The binder covers a largely helical patch on a STAS domain-containing protein from Rhodospirillales, where leucines and other hydrophobic side chains lie among polar loop residues and several acidic groups. The binder is a nanobody, numbered here sequentially rather than by an antibody scheme. Nothing has been measured: the structures and the effects on binding are all computed predictions.

Target sequence: MKYQVSEKGNTATARISGQMTFSDRGEVSGLALALTRGNLPEIVVDLSAVEYIDSAGLGVLLILREAAQEKGRTITLTGMTGSVKEVLDLACFDTLFTFKS

Starting binder: QVQLQESGGGLVQAGGSLRLSCAASGTIDNIIAEGWYRQAPGKEREFVATISIFGLPHYADSVKGRFTISRDNAKNTVYLQMNSLKPEDTAVYYCAVIIFRPGRRGRPKRYWGQGTQVTVSS

Computed backbone of the complex, before any changes:
């Protein structure tokens, strides 16, 4: 997977692209650090450019959620459509994350 | 290849209880969720309950508070505890396993069991 992190106002946003199917532990730790480094209260993960997600990709989102919780930050998933949305719904991730359209 | 076998169906009076079991055999990779759907005569198959790979349940509004889904990992078996049964719950109940499609941009795939009849008399 590829990602870009940006900060605007009170929000750190990670835009993830490609396939969320396999990730290096160091890559995921780097993303978590990039999202939390700026001490912003809101974290958004934009999934609009994600083509496919599997159990490893769901694990990445859980790691990001844990990192946000350790710092007392809110975490929101946005932009999911098609198969990505269906997978997240089946995994019951709406009980773990805030979803925004 | 996976095979799903439902059991525990039967005839029960309104207000009664039943517990359905779904035993899975064979090899299946990339599970998202396991669950139960039902189909009454002349109607389309409808969602009842699922439990995700993370142990999180989801229920149709019509069964919330009355039905409970659970999983026994050691037995590779999913259960549906059905309490306070109503005649409207009469249907064939199907076990489902829902998987990711590896390397595909398509929707998740569902595997179905053969079904077990639940009949609730008034």
């Amino acid at each position: 997977m590829k990602y870009q992190v940006s900060e605007k106002g009170n929000t750190a946003t990670a835009r993830i692209s490609g396939q969320m199917t396999f990730s290096d532990r160091g890559e995921v730790s780097g993303l978590a650090l990039a999202l939390t480094r700026g001490n912003l209260p809101e974290i958004v993960v934009d999934l609009s450019a994600v083509e496919y997600i599997d159990s490893a990709g769901l694990g990445v989102l859980l790691i990001l959620r844990e990192a946000a919780q350790e710092k007392g930050r809110t975490i929101t998933l946005t932009g999911m459509t098609g198969s990505v949305k269906e997978v997240l719904d089946l995994a019951c991730f709406d009980t773990l994350f805030t979803f925004k359209s | 290849q996976v095979q799903l076998q439902e059991s525990g169906g039967g005839l029960v009076q309104a207000g009664g209880s039943l517990r359905l079991s779904c035993a899975a055999s064979g090899t299946i990779d990339n599970i998202i969720a396991e669950g139960w759907y039902r189909q009454a005569p002349g109607k389309e198959r409808e969602f009842v309950a699922t439990i995700s790979i993370f142990g999180l349940p989801h229920y149709a509004d019509s069964v919330k508070g009355r039905f409970t889904i659970s999983r026994d990992n050691a037995k590779n078996t999913v259960y549906l505890q059905m309490n306070s049964l109503k005649p409207e719950d009469t249907a064939v109940y199907y076990c489902a396993v829902i998987i990711f499609r590896p390397g595909r941009r398509g929707r998740p795939k569902r595997y179905w069991g053969q079904g077990t009849q639940v009949t609730v008399s008034s």

Each candidate makes one or two swaps in the template, which is the best binder so far. Only a candidate that improves on the template replaces it.

The first candidate is Phe54Ala, in CDR2, where the phenylalanine rests against target Leu58, Leu62 and Phe93. Carrying this swap, the binder is predicted to bind far less well than the template. It has no reliable pose, probably because a methyl group cannot cover the hydrophobic surface that the ring does.

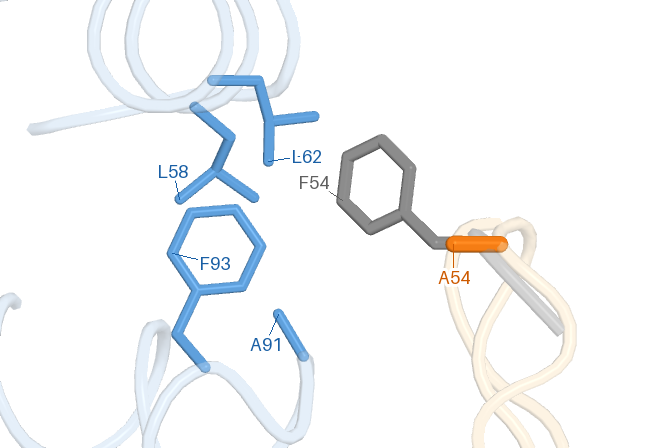
Phe54Ala laid onto the template's pose near target Leu58, Leu62 and Phe93, with the old side chain gray, the new one orange and target residues blue. Here and below, any dashes link polar atoms that lie close in one sampled model; the text follows the consensus of the predictions, so the two can differ.

Gly103Arg changes a CDR3 glycine that grazes target Tyr52. If the binder takes this swap, it is expected to bind about as strongly, so the glycine stays. Binder Arg104 now leans on Tyr52, but the new arginine finds no lasting partner, which may be why little changes.

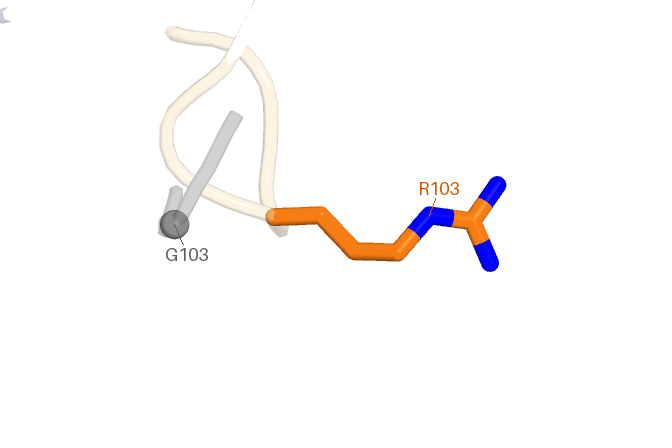
Gly103Arg, with no target residue close enough to be drawn.

Next door, Pro102Phe replaces a proline that also skims target Tyr52. The swap renders the binder less potent in the prediction. The new ring lies against Tyr52 and binder His58 gains contact with target Cys92, so the contacts do not explain the decline.

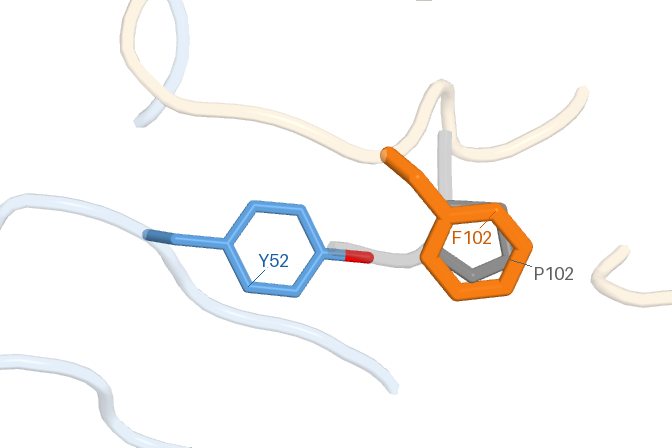
Pro102Phe beside target Tyr52.

Gly106His alters a CDR3 glycine that only brushes target Ser83. Basically, it pushes predicted binding far downward. The binder can no longer be placed with confidence; the loop may need glycine's backbone freedom here, or lack room for a ring.

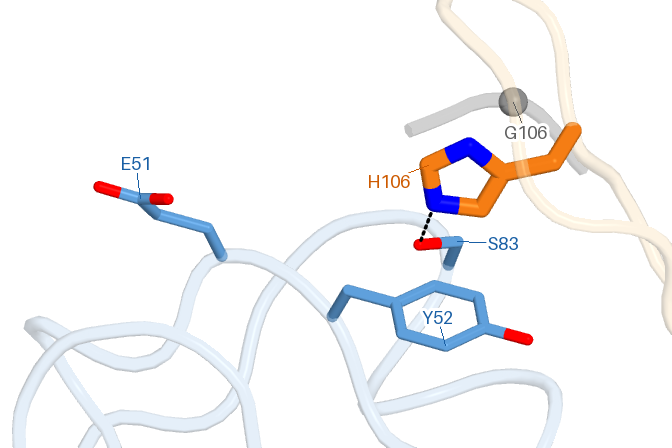
Gly106His with target Glu51, Tyr52 and Ser83.

Consider Ile98Val, which trims one carbon from a CDR3 side chain lying on target Leu90. It badly hurts modelled binding. No dependable pose emerges, which suggests that the fit against Leu90 needs isoleucine's full reach.

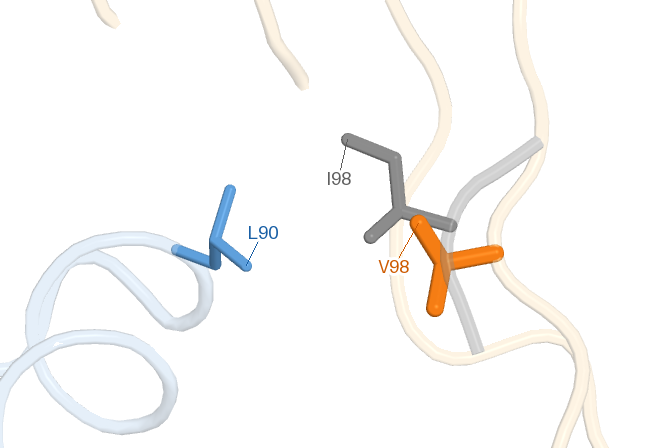
Ile98Val laid onto the template's pose beside target Leu90.

Ile32Val/Gly103Arg shortens a CDR1 isoleucine that also sits on target Leu90, and repeats the glycine swap near target Tyr52. With both, the binder's computed binding is greatly impaired, and its pose is uncertain. Since Gly103Arg alone makes little difference, the lost bulk at position 32 is the likelier cause.

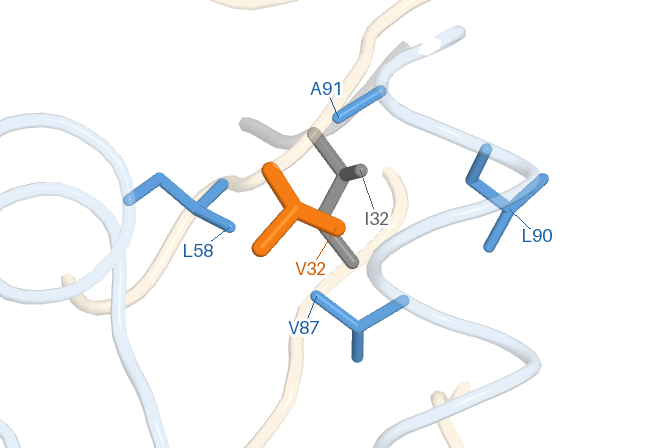
Ile32Val with target Leu58, Val87, Leu90 and Ala91.

Ile32Leu/Pro102Arg changes the same isoleucine on target Leu90, along with the proline at the edge of target Tyr52. Edited this way, the binder is predicted to bind more strongly, and it becomes the template. Leu32 spans target Val87, Leu90 and Ala91, Arg102 hydrogen-bonds to target Gln19, and binder Pro108 also reaches Val87. Leucine branches farther from the backbone than isoleucine and may fit the helix better, but either swap could supply the gain.

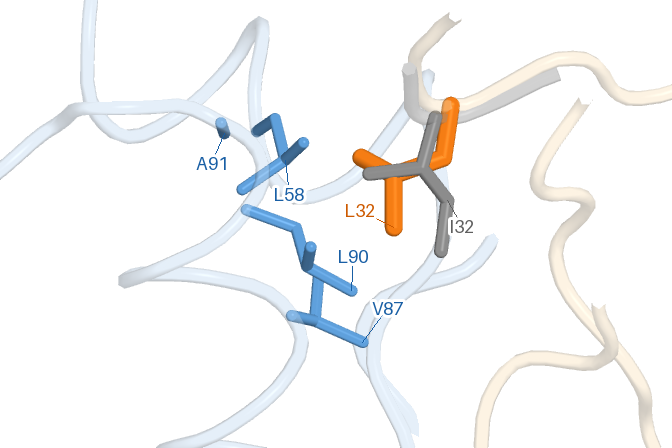
Ile32Leu with target Leu58, Val87, Leu90 and Ala91.

His58Arg replaces a CDR2 histidine that now rests on target Cys92. It makes the binder more potent in the model and joins the template. The arginine keeps that contact, hydrogen-bonds to the backbone of target Asp89 and forms a salt bridge with target Asp94. A long, positively charged side chain seems well suited to this acidic rim.

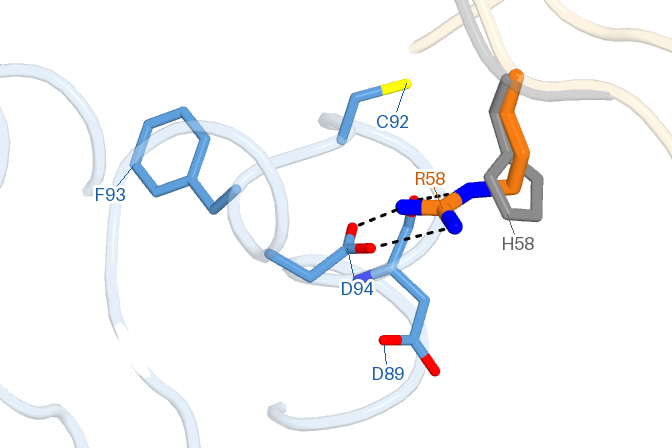
His58Arg with target Asp89, Cys92, Phe93 and Asp94.

Leu32Ile/Leu56Gly exchanges two leucines, the first on target Val87, Leu90 and Ala91, the second, in CDR2, on target Cys92 and Leu96. In short, the pair drives expected binding steeply down. Ile32 holds no stable contact, Gly56 makes only a backbone hydrogen bond to target Thr95, and binder Arg58 and Phe100 lose some packing. The hydrophobic interface appears to loosen broadly, though the share due to each swap is unknown.

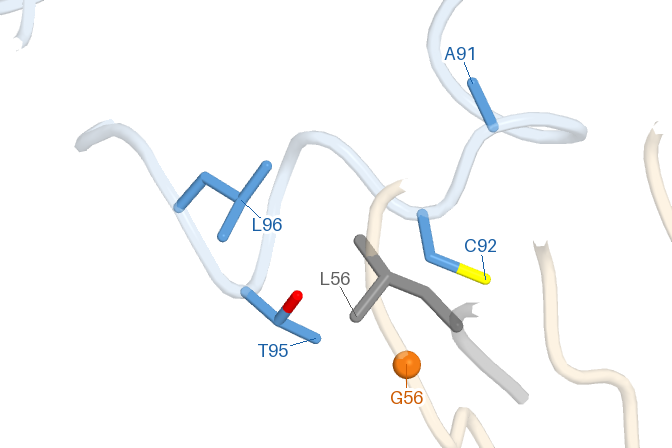
Leu56Gly with target Ala91, Cys92, Thr95 and Leu96.

Take Leu32Met, a lone swap of the leucine that bridges target Val87, Leu90 and Ala91. It does severe harm to predicted binding. Methionine keeps the first two contacts but misses Ala91, and binder Arg105 loses its backbone hydrogen bond to target Ser83. Hydrophobicity alone is apparently not enough here, and leucine's forked shape probably matters.

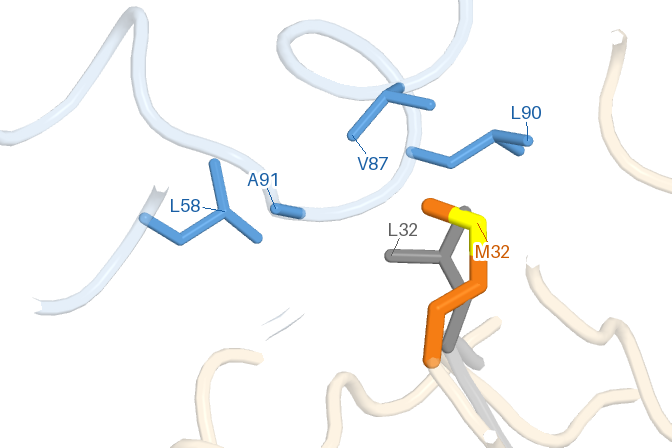
Leu32Met with target Leu58, Val87, Leu90 and Ala91.

Glu34Met/Arg101Gly changes a CDR1 glutamate with no persistent target contact and a CDR3 arginine that just reaches target Tyr52. Carrying both, the binder roughly matches the template in computed binding, and neither swap is kept. Met34 also finds no steady partner, while the Gly101 backbone hydrogen-bonds to Tyr52 and binder Arg104 forms a salt bridge with target Glu51. These gains may be offset by contacts that CDR3 loses at target Tyr52, Ile53 and Ser83.

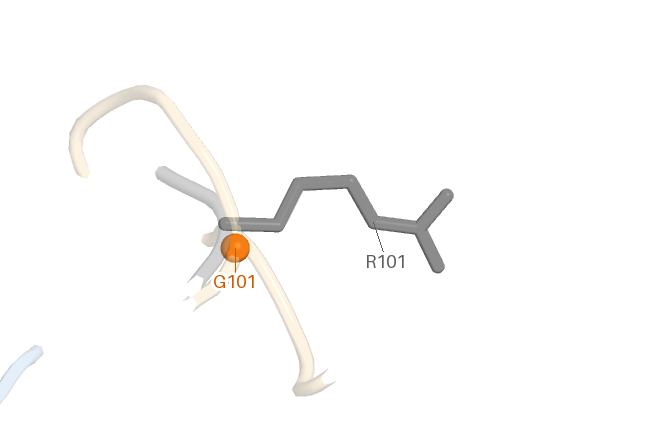
Arg101Gly, with no target residue near enough to be shown.

Ser52Ala/Arg105Gly replaces a CDR2 serine lying against target Ala91 and a CDR3 arginine whose backbone bonds to target Ser83. Given these swaps, the binder is expected to bind more tightly, and both enter the template. Ala52 and Gly105 make the same contacts as their predecessors, so the gain has no evident source. Alanine may suit its nonpolar neighbour, or glycine may relax the loop, but neither is tested alone.

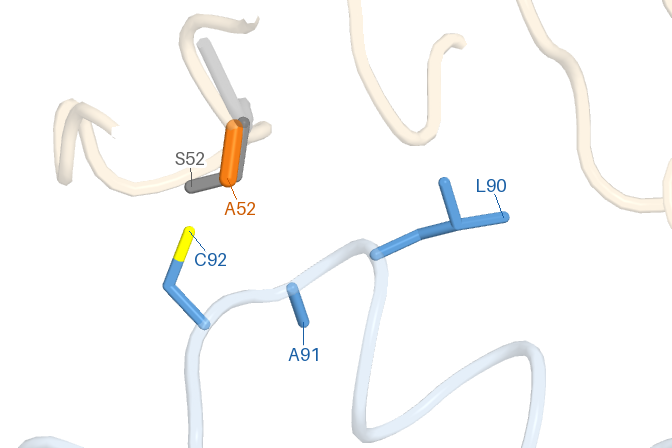
Ser52Ala with target Leu90, Ala91 and Cys92.

Leu32Val/Gly105Arg shrinks the leucine on target Val87, Leu90 and Ala91 and restores arginine where the backbone meets target Ser83. The pair leaves the binder with lower modelled affinity. Val32 reaches only Leu90, Arg105 has no steady contact, and binder Arg102 lets go of target Gln19 and Tyr52. Valine again looks too short, although the returning arginine may contribute.

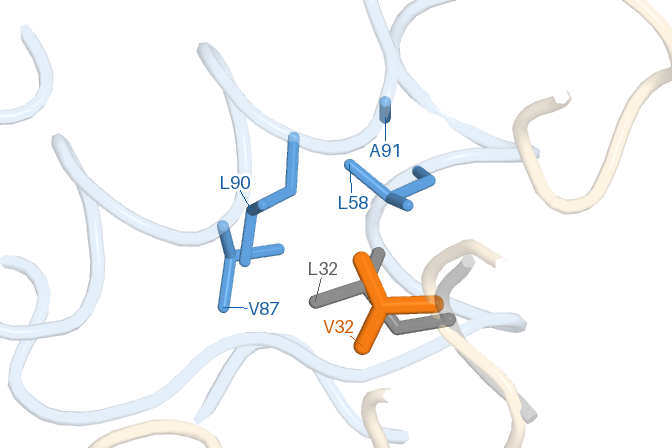
Leu32Val with target Leu58, Val87, Leu90 and Ala91.

Leu56Pro/Arg101Gly alters the leucine on target Cys92 and Leu96 and the arginine bordering target Tyr52. Overall, it sends predicted binding sharply downward. Pro56 merely grazes target Thr95 and Leu96, and binder Arg58 and Arg102 lose their hydrogen bonds. New CDR3 contacts, including one from the Gly101 backbone to Tyr52, do not compensate. Arg101Gly is tolerated in an earlier pairing, so the loss of leucine's packing is the stronger suspect.

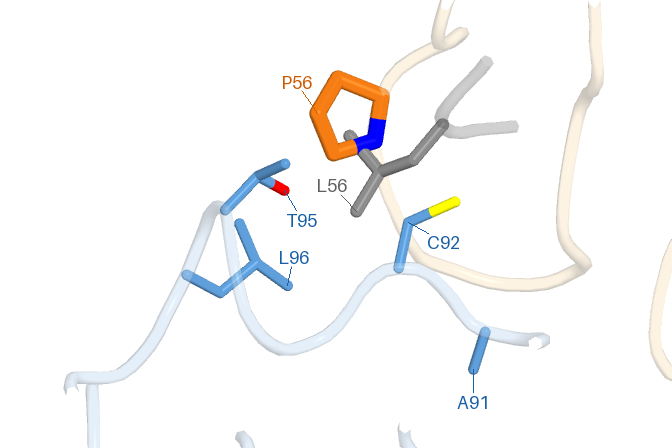
Leu56Pro with target Ala91, Cys92, Thr95 and Leu96.

Turn to Ala33Gly, at a CDR1 alanine in light contact with target Leu90. It hurts computed binding. Gly33 has no regular contact, and although binder Arg107 settles against target Gly82 and Ser83, CDR3 loses polar links to target Gln19, Ser83 and Glu86. The methyl group may help to hold the binding loops in position.

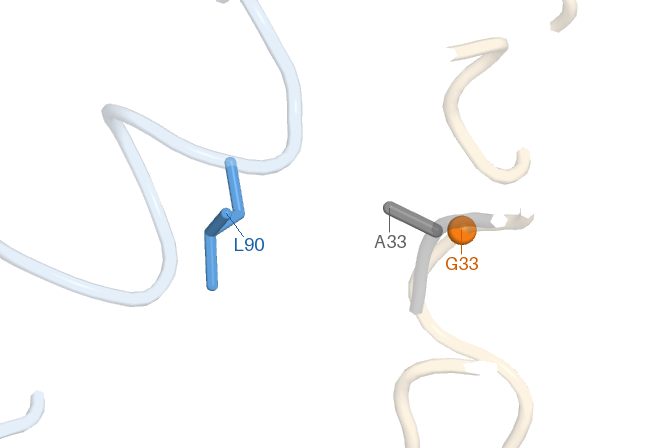
Ala33Gly beside target Leu90.

Phe54Gly/Arg107Val removes the ring on target Leu58, Leu62 and Phe93 and replaces a CDR3 arginine that skirts target Ser83 and Glu86. With this pair, the binder falls below the template in predicted binding. Gly54 makes no sustained contact, while Val107 stays as peripheral as the arginine. As with Phe54Ala, the missing ring is the probable cause.

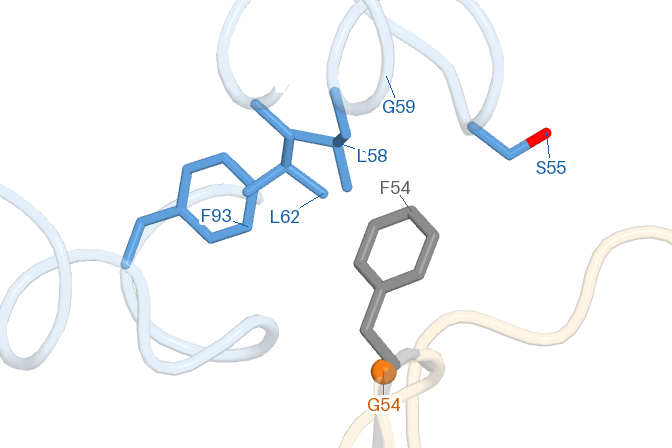
Phe54Gly with target Ser55, Leu58, Gly59, Leu62 and Phe93.

The best design overall carries Ile32Leu/Ser52Ala/His58Arg/Pro102Arg/Arg105Gly. It is predicted to bind far better than the starting binder, and its interface is modelled with confidence.

Final binder: QVQLQESGGGLVQAGGSLRLSCAASGTIDNILAEGWYRQAPGKEREFVATIAIFGLPRYADSVKGRFTISRDNAKNTVYLQMNSLKPEDTAVYYCAVIIFRRGRGGRPKRYWGQGTQVTVSS

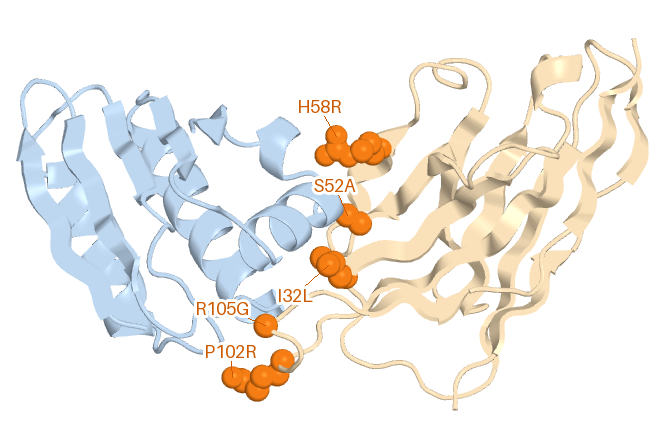
The final complex, with the target pale blue, the binder pale orange and the side chains that differ from the start as orange spheres.

Against this target, the predictions favor a closely fitted hydrophobic centre built from all three CDRs. Binder position 32 does best with leucine across target Val87, Leu90 and Ala91, and position 98 with isoleucine on Leu90. In CDR2, they favor Phe54 on target Leu58, Leu62 and Phe93, Leu56 on target Cys92 and Leu96, and a small residue at 52 against target Ala91. Binder Phe100 and Pro108 complete the packing, though neither is varied.

At the rim, the predictions favor arginines with definite partners, most clearly binder Arg58 with target Asp89 and Asp94. Binder Arg102 reaches target Gln19, and the unvaried Arg110 pairs with target Glu86. They argue against shrinking the central side chains, putting methionine at binder position 32 or phenylalanine at 102, removing the methyl of Ala33, or placing a bulky residue such as histidine at 106. Extra contacts at the edge do not by themselves mean better predicted binding.